The binder, a nanobody, covered a patch of a (2Fe-2S) ferredoxin domain-containing protein from a Leptospiraceae bacterium, where two helices and their adjoining loops presented a mix of charged, polar and hydrophobic side chains.

Target sequence: MENYYESHIFVCENQREPGKRISCGNQNSLEIRNYLKSEVKGRGLSKKIRINSSGCLDRCEEGPVLVAYPKGDWFCIHNLEEAERFLENYVYSENKESISNLELKKTRE

Starting nanobody: QVQLVESGGGSVQAGGSLRLSCAASGSTIYTYAMAWFRQAPGKGREGVAVILLRPRYGDAVKGRFTISQDNAKNTLYLQMNSLKPEDTAMYYCAAVGLGRYASGSLKPENFDYWGQGTQVTVSS

Here is the predicted structure of the unmutated complex.
């Protein structure tokens, strides 16, 4: 195997002071990360699927962001309902098309 | 390998309720996507409900049936309310491993493990 985890997800939890550049932590990313980690752990999948917090991923203006490896896919997840869809359709199955509205472009613009 | 055994079928008058159970052995059900299917005489298998994180329902039963799991008892349930004569069918419990799961799928070909079924008959 080339990867330590089958799926490794980095959730931006960077938080800035009010009035500064927008940050993922100011957009409820901590609650989202805690939910994802709790669900993966509750299913006994922590050895295969890793949910990590990260600092700024330089995309906070696009909303609360995460990136998933090894594929390098980016998502914007605003609430627990979207986090559930991400887990069910991307992490637990091969159904990325069903949540394409949450997916962010991999290219700059 | 998971083995599935349904129970709780029977006869009921229209408007009544039944609760089906699917006892699983050989593996824990929470590592599978779990589903109920049904088959009326002379028809193909129809997806009733599927659950992994969120339940999904076939249009014919939406709002009347509830799929649920009890992980401690390793058992899948289908609560069937407001039953109609057209709900008469053999009901099957089904499972598929997460690696093969097509999220929200109600197609029988996407499920690998099946019970033997329990009969539900709804009289008018």
């Amino acid at each position: 195997m080339e990867n330590y985890y089958e799926s490794h997800i980095f959730v931006c939890e960077n938080q800035r002071e009010p009035g500064k550049r927008i940050s993922c932590g100011n957009q409820n990313s901590l609650e989202i990360r805690n939910y994802l980690k709790s669900e993966v752990k509750g299913r006994g999948l922590s050895k295969k699927i890793r949910i990590n917090s990260s600092g700024c991923l330089d995309r906070c203006e696009e909303g609360p962001v995460l990136v998933a490896y090894p594929k390098g896919d980016w998502f914007c997840i605003h609430n627990l309902e979207e986090a559930e869809r991400f887990l069910e359709n991307y992490v637990y199955s091969e159904n990325k098309e069903s949540i394409s509205n949450l997916e962010l472009k991999k290219t700059r613009e | 390998q998971v083995q599935l055994v349904e129970s709780g079928g029977g006869s009921v008058q229209a408007g009544g309720s039944l609760r089906l159970s699917c006892a699983a052995s050989g593996s824990t059900i929470y590592t599978y996507a779990m589903a109920w299917f049904r088959q009326a005489p002379g028809k193909g298998r129809e997806g009733v409900a599927v659950i992994l994180l969120r339940p999904r329902y076939g249009d014919a039963v939406k709002g009347r049936f509830t799929i649920s799991q009890d992980n401690a008892k390793n058992t899948l349930y289908l609560q069937m309310n407001s039953l109609k004569p057209e709900d008469t069918a053999m009901y099957y419990c089904a499972a598929v491993g997460l690696g093969r799961y097509a999220s929200g799928s109600l197609k029988p070909e996407n499920f690998d493990y099946w019970g033997q079924g329990t009969q539900v008959t709804v009289s008018s």

Residues are numbered sequentially along each chain, without an antibody numbering scheme. All structures and binding changes described here were computational predictions, and none was confirmed by measurement.

At the start, the nanobody's CDR1 rested on the target's Arg43, CDR2 lay against the target's Glu84, Glu88 and Tyr92, and CDR3 made hydrogen bonds to the target's Glu88 and Asn89. Each candidate carried one or more nanobody mutations and was compared with the working design, the best so far. Mutations were carried forward only when a candidate outperformed that design.

## Candidate 1: A102G

A102G removed the methyl group from Ala102, a CDR3 residue with no consistent target contact. The mutation was predicted to be neutral. Gly102 only grazed the target's Glu94, so the methyl probably mattered little. The nanobody's Tyr101 also lost its hydrogen bond to the target's Glu88, at no evident net cost.

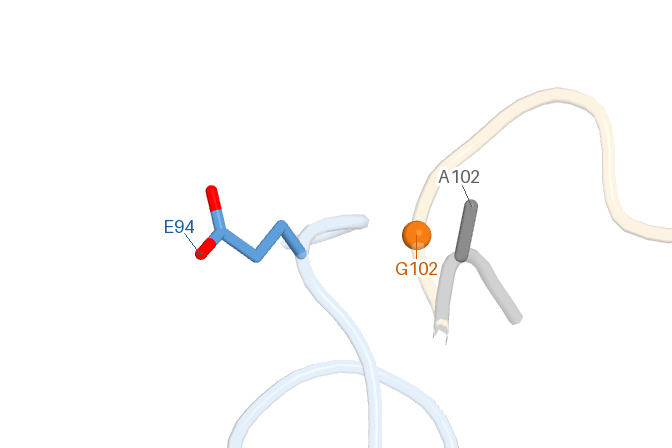
A102G near the target's Glu94, with the old binder overlaid on the new pose: old side chain gray, new residue orange, target blue. Dashes in these pictures mark polar contacts in a single prediction; the discussion ignores those that don't recur across predictions.

## Candidate 2: L52E, L53D, R54K, S103K

L52E and L53D made two CDR2 leucines acidic. Both had packed against the target's Glu88 and Tyr92. R54K replaced the CDR2 arginine that formed salt bridges with the target's Glu81 and Glu84, and S103K replaced a CDR3 serine hydrogen-bonded to the target's Glu88 and Asn89.

This candidate underperformed in silico and could not be placed reliably. Carboxylates beside the target's glutamates may have been repelled, though no mutation could be blamed individually.

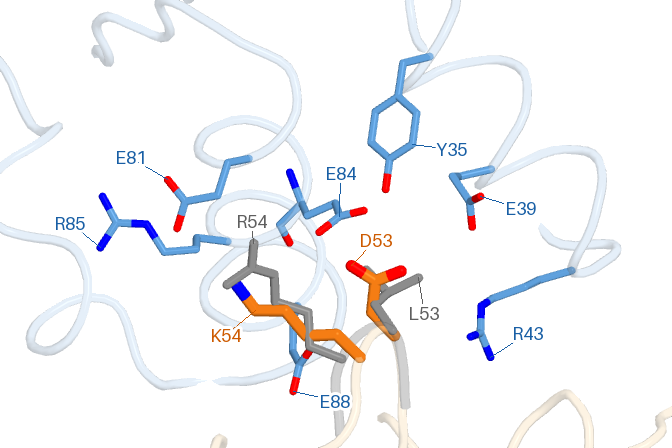
L53D and R54K overlaid on the earlier pose, near the target's Glu39, Glu81, Glu84 and Glu88.

## Candidate 3: L52F, R54K, L98E, Y101W

L52F enlarged the leucine lying against the target's Arg43, Glu88 and Tyr92, while R54K again altered the salt-bridging arginine. In CDR3, L98E charged a leucine that brushed the target's Leu45, Tyr92 and Ser93, and Y101W removed a hydroxyl bonded to the target's Glu88.

The set was predicted to be deleterious, and its binding mode was uncertain. Crowding, weaker salt bridges or a charge near hydrophobic residues could each have contributed.

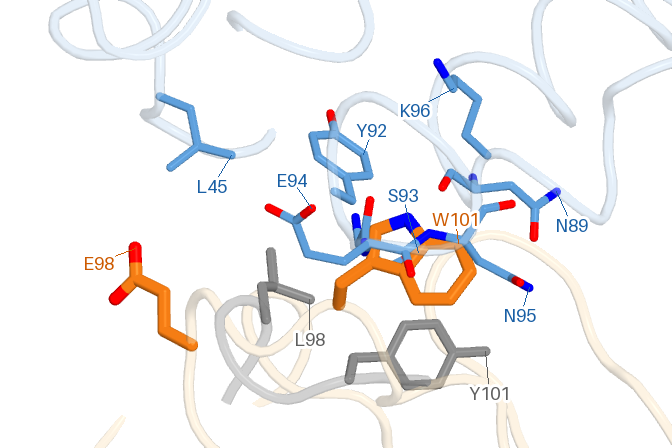
Y101W and L98E overlaid on the earlier pose, near the target's Leu45, Tyr92 and Ser93.

## Candidate 4: S103H

Ser103 in CDR3 hydrogen-bonded to the target's Glu88 and Asn89 and leaned on its Asn95. With S103H, the nanobody underperformed in silico, and no dependable pose emerged. An imidazole ring may have been too bulky for the space the serine occupied.

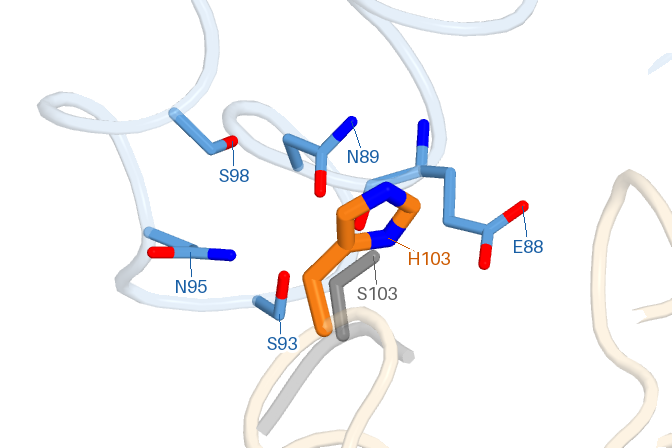
S103H overlaid on the earlier pose, beside the target's Glu88, Asn89 and Asn95.

## Candidate 5: Y30F

Y30F took the hydroxyl off Tyr30 in CDR1, which packed against the target's Arg43 and bonded to it through the backbone. The predicted effect was neutral. Phe30 kept both interactions, suggesting that the phenolic hydroxyl was dispensable.

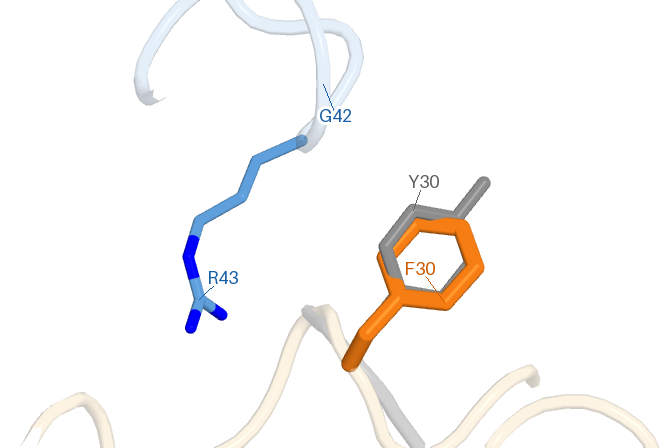
Y30F beside the target's Gly42 and Arg43.

## Candidate 6: Y30F, Y101R, S103T, G104K

Y30F, at the contact with the target's Arg43, was combined with Y101R, S103T and G104K in CDR3. Tyr101 had bonded to the target's Glu88, Ser103 had bonded to Glu88 and Asn89, and Gly104 had just reached Glu88.

Together they were predicted to be neutral. Phe30 held on to the target's Arg43 and added packing against its Gly42. Arg101 and Thr103 only skimmed the target, and Lys104 found no stable partner. The lost CDR3 hydrogen bonds were apparently expendable in this combination.

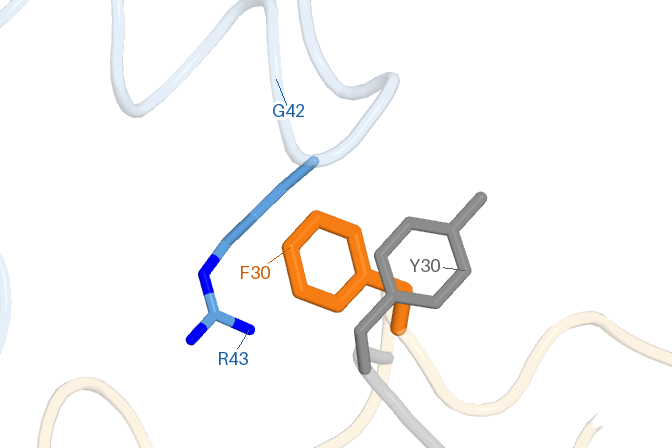
Y30F, one of this candidate's mutations, with the target's Gly42 and Arg43.

## Candidate 7: L53P

L53P altered a central CDR2 residue. Leu53 packed against the target's Glu39, Glu84, Leu87, Glu88 and Tyr92, and its backbone bonded to Glu88. The mutation was predicted to be deleterious, leaving the pose unresolved. Proline lacks an amide hydrogen and has less reach than leucine, so it probably compromised both the bond and the packing.

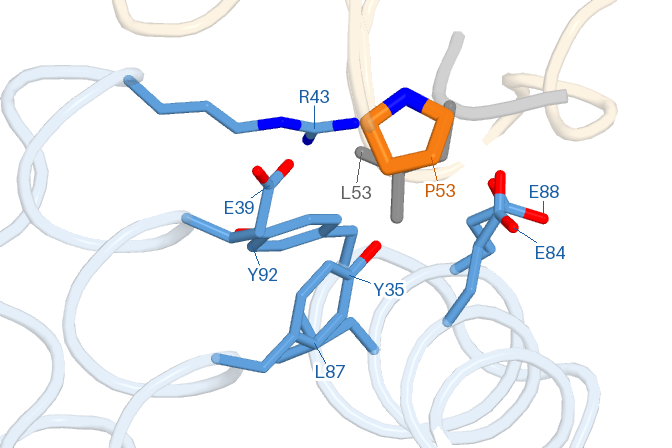
L53P among the target's Glu39, Glu84, Leu87, Glu88 and Tyr92.

## Candidate 8: L53I

L53I exchanged the same extensively packed leucine for its isomer. The candidate outperformed the working design in silico and replaced it. Ile53 touched the same target residues and kept the backbone bond to Glu88, so the contacts did not explain the gain. Branching closer to the backbone may have improved the fit or steadied the loop.

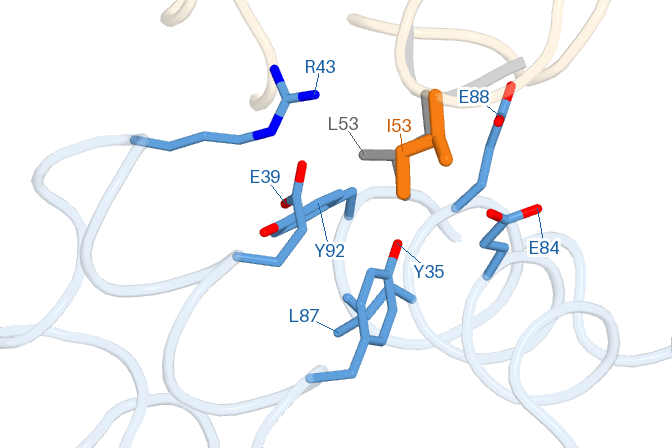
L53I among the target's Glu39, Glu84, Leu87, Glu88 and Tyr92.

## Candidate 9: Y30F

Y30F was tried with Ile53 in place, where Tyr30 still rested on the target's Arg43. Once again it was predicted to be neutral. The packing and backbone bond survived, as expected if neither relied on the hydroxyl.

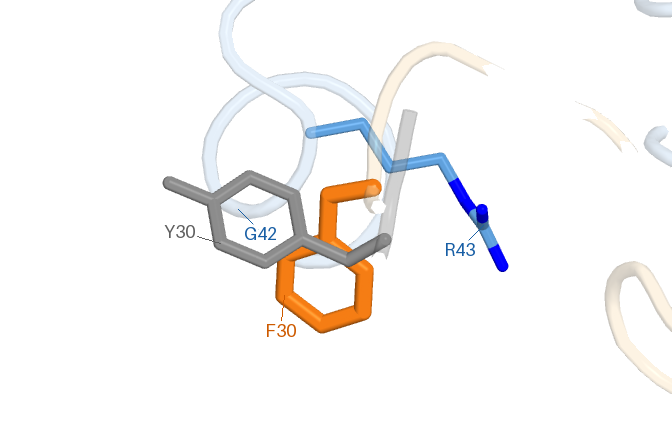
Y30F next to the target's Gly42 and Arg43.

## Candidate 10: S103H

S103H was also revisited, with Ser103 now hydrogen-bonded only to the target's Asn89. The candidate underperformed in silico and lacked a trustworthy pose. Since candidate 6 had tolerated threonine here without that bond, histidine's size seemed a likelier cause than the missing bond.

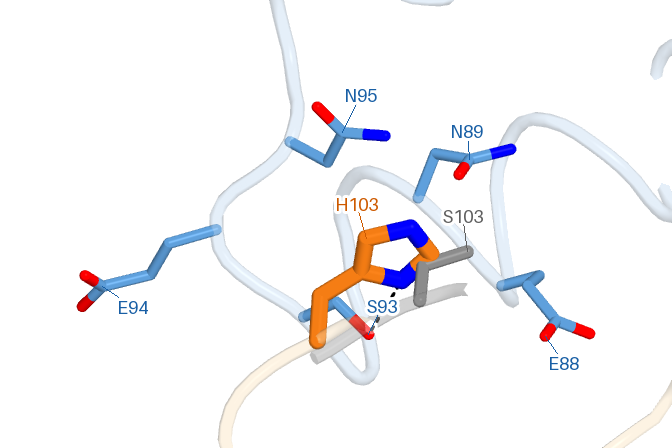
S103H near the target's Glu88, Asn89 and Asn95.

## Candidate 11: L52W

L52W introduced the largest side chain where Leu52 packed against the target's Arg43, Glu88 and Tyr92 and made a backbone bond to Arg43. It was predicted to be strongly deleterious, and the complex could not be modelled with confidence. The indole probably did not fit among those residues.

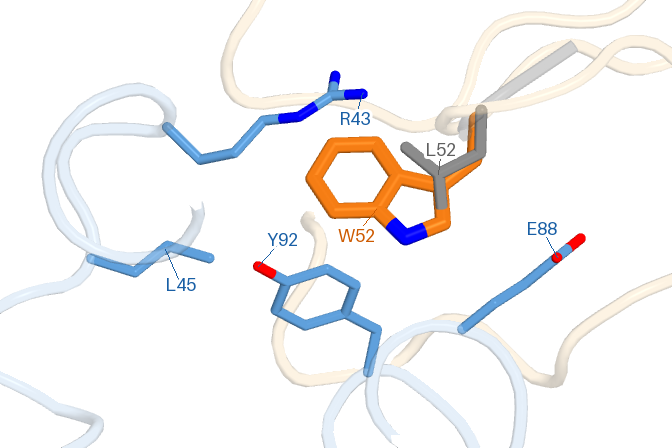
L52W among the target's Arg43, Leu45, Glu88 and Tyr92.

## Candidate 12: Y30D

Y30D swapped the ring lying on the target's Arg43 for a short acidic side chain. The candidate underperformed by a wide margin in silico, with no credible pose. A salt bridge might have been expected, but opposite charges also need suitable geometry. The carboxylate may have shed water without gaining a well-placed partner.

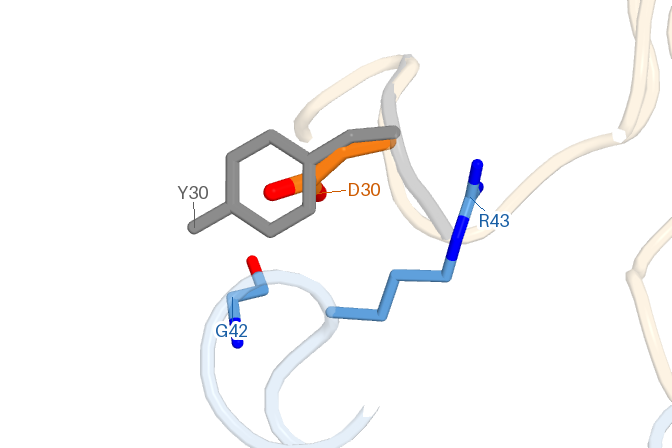
Y30D overlaid on the earlier pose, by the target's Gly42 and Arg43.

## Candidate 13: Y101R

Tyr101 now both packed against and hydrogen-bonded to the target's Glu88. On its own, Y101R was predicted to be highly deleterious, and the nanobody's placement became unclear. The same mutation had been tolerated in candidate 6, so its effect appeared to depend on the surrounding sequence. The contacts did not reveal why.

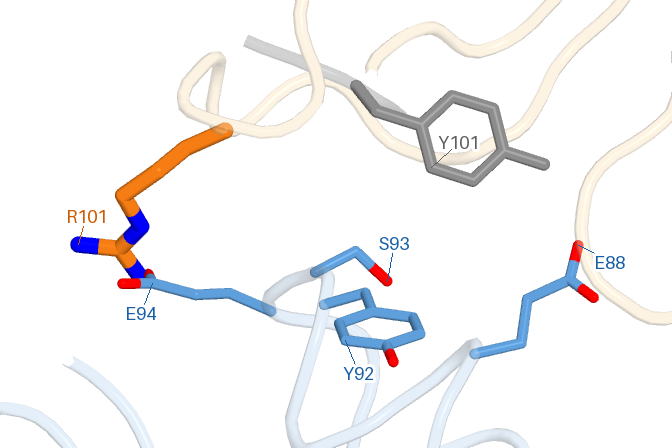
Y101R overlaid on the earlier pose, near the target's Glu88, Tyr92 and Glu94.

## Candidate 14: T31W, L52G, L98K, S103P

T31W enlarged a CDR1 threonine that grazed the target's Arg43. L52G and L98K replaced leucines that both packed against the target's Tyr92, and S103P removed the serine bonded to its Asn89.

The combination fell far short of the working design in silico and gave no reliable pose. Losing hydrophobic cover over the target's Tyr92 was one plausible cause among several.

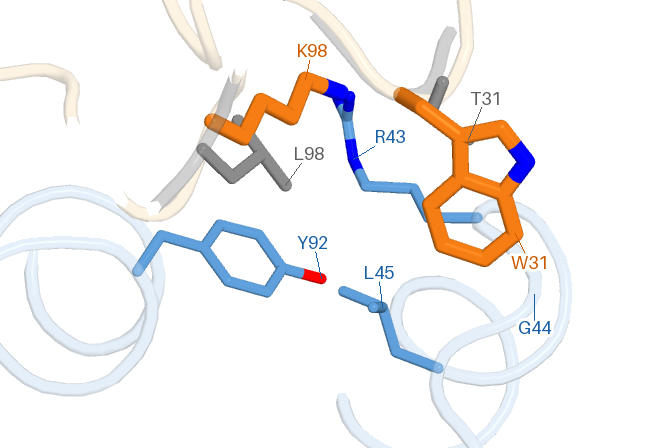
T31W and L98K overlaid on the earlier pose, near the target's Arg43, Leu45 and Tyr92.

## Candidate 15: L52I

L52I changed the branching, but not the size, of the leucine against the target's Arg43, Glu88 and Tyr92. It was predicted to be beneficial and entered the working design.

Ile52 kept the backbone bond to the target's Arg43, while its packing narrowed to Tyr92. Elsewhere, the nanobody's Thr31 settled on the target's Leu45, and its Gly99 formed a backbone-to-backbone hydrogen bond with the target's Tyr92. Its Tyr101 lost the bond to the target's Glu88. The gain may therefore have come from a reseating of neighboring loops.

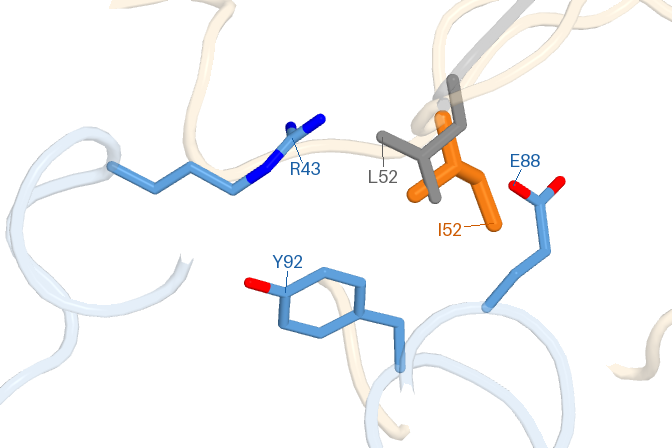
L52I with the target's Arg43, Glu88 and Tyr92.

## Candidate 16: Y30Q, T31E, I52Y, G99M

Y30Q and T31E changed the CDR1 residues resting on the target's Arg43 and Leu45, respectively. I52Y enlarged the isoleucine against the target's Tyr92, and G99M added a side chain to the glycine bonded to that tyrosine's backbone.

A large deleterious effect was predicted, with no well-defined pose. Bulk at position 52 would echo L52W, but the other mutations could also have been responsible.

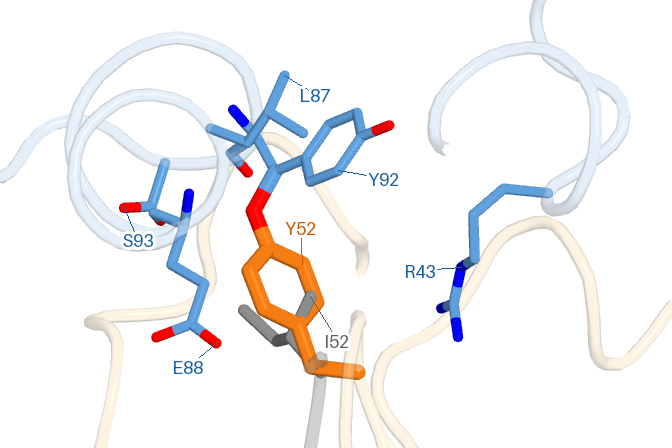
I52Y near the target's Arg43, Leu87, Glu88 and Tyr92.

## Candidate 17: Y30S, R100K, A102G, G104Q

Y30S shrank the side chain on the target's Arg43. R100K, A102G and G104Q changed peripheral CDR3 residues: Arg100 brushed the target's Tyr92, Ala102 had no lasting contact, and Gly104 grazed the target's Asn95.

This candidate outperformed the working design in silico, and all four mutations were kept. Ser30 preserved the contacts with the target's Arg43 and added a hydrogen bond to that residue's backbone. Gln104 bonded to the target's Asn89, Asn95 and Glu88 backbone. Lys100 and Gly102 made only glancing contacts, and Tyr101 stopped packing against the target's Ser93. The new hydrogen bonds offered a likely explanation, although the individual contributions were not separated.

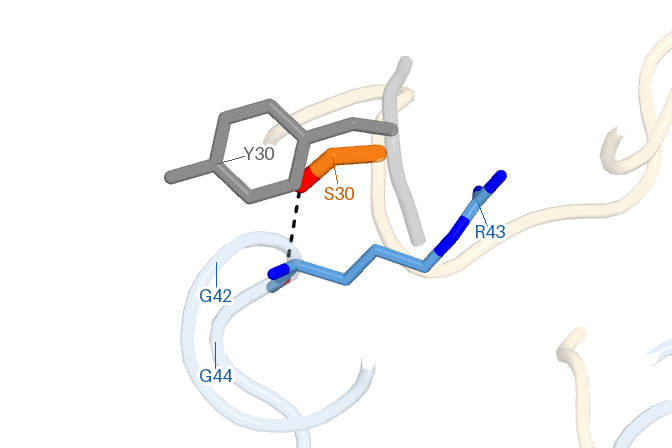
Y30S beside the target's Gly42, Arg43 and Gly44.

## Candidate 18: I52V

I52V trimmed one carbon from Ile52, which now packed against the target's Glu88 and Tyr92 and bonded to its Arg43 through the backbone. The mutation was predicted to be deleterious. Val52 kept all these partners, so the contacts alone did not account for the loss. The smaller side chain may have filled the space less snugly.

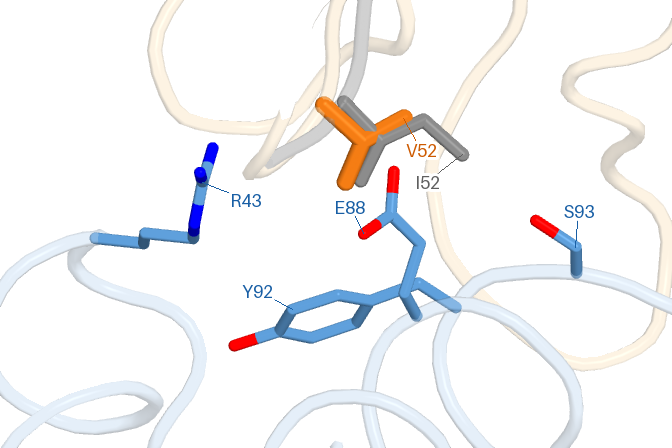
I52V with the target's Arg43, Glu88 and Tyr92.

## Candidate 19: S30T, T31I, L98Y, S103P

S30T and T31I altered the CDR1 residues on the target's Arg43 and Leu45. L98Y enlarged a leucine now packed against the target's Arg43, Leu45 and Tyr92, while S103P replaced a serine that only skimmed its Tyr92 and Ser93.

The candidate greatly underperformed in silico and could not be positioned with confidence. Crowding at position 98 or a proline-distorted CDR3 was plausible, but neither was tested alone.

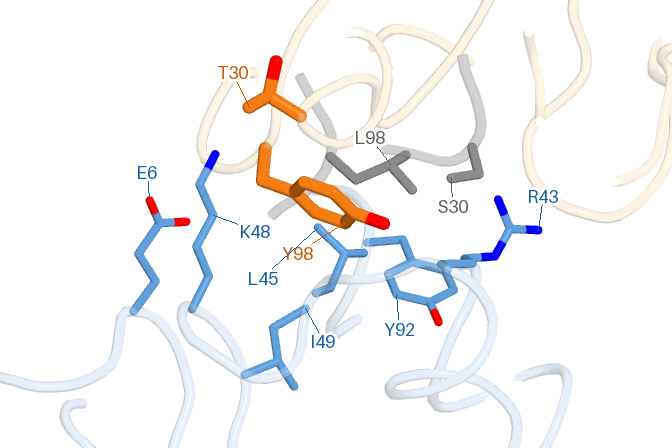
L98Y and S30T overlaid on the earlier pose, near the target's Arg43, Leu45 and Tyr92.

## The final design and the target's preferences

Candidate 17 was the best overall, carrying Y30S, L52I, L53I, R100K, A102G and G104Q. It far outperformed the starting nanobody in silico, although its modelled interface was only moderately certain.

Final nanobody: QVQLVESGGGSVQAGGSLRLSCAASGSTISTYAMAWFRQAPGKGREGVAVIIIRPRYGDAVKGRFTISQDNAKNTLYLQMNSLKPEDTAMYYCAAVGLGKYGSQSLKPENFDYWGQGTQVTVSS

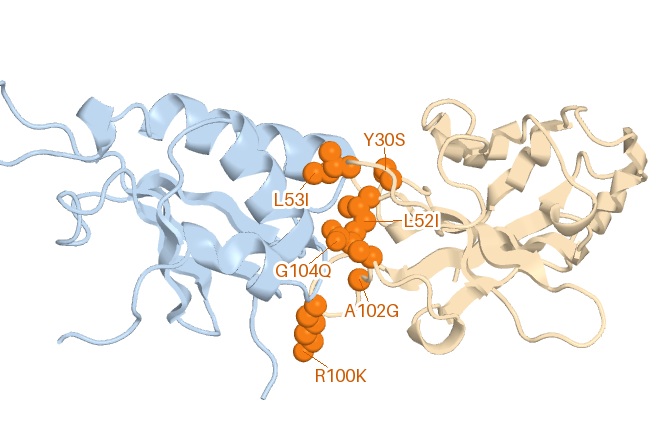
The final complex, with the target pale blue, the nanobody pale orange and side chains that differ from the start as orange spheres.

The predictions favored medium-sized aliphatic side chains around the target's Tyr92. Isoleucine was the best residue tried at nanobody positions 52 and 53, and Leu98 packed against the same tyrosine and the target's Arg43 and Leu45, with the nanobody's Thr31 also covering Leu45. The nanobody's Arg54 supplied a positive charge for the target's Glu84, though it was never mutated alone.

Hydrogen bonds involving backbones completed the interface: from nanobody positions 30 and 52 to the target's Arg43, from 54 to its Glu88, and from Gly99 to its Tyr92. The best design also used uncharged polar side chains at the edges, a small serine at 30 and a longer glutamine at 104 that reached the target's Asn89 and Asn95.

The predictions argued against tryptophan or the smaller valine at 52, proline at 53, aspartate at 30, histidine at 103 and a lone change to arginine at 101. Overall, they favored closely fitted hydrophobic packing ringed by hydrogen bonds, without extra bulk or new charges in the center.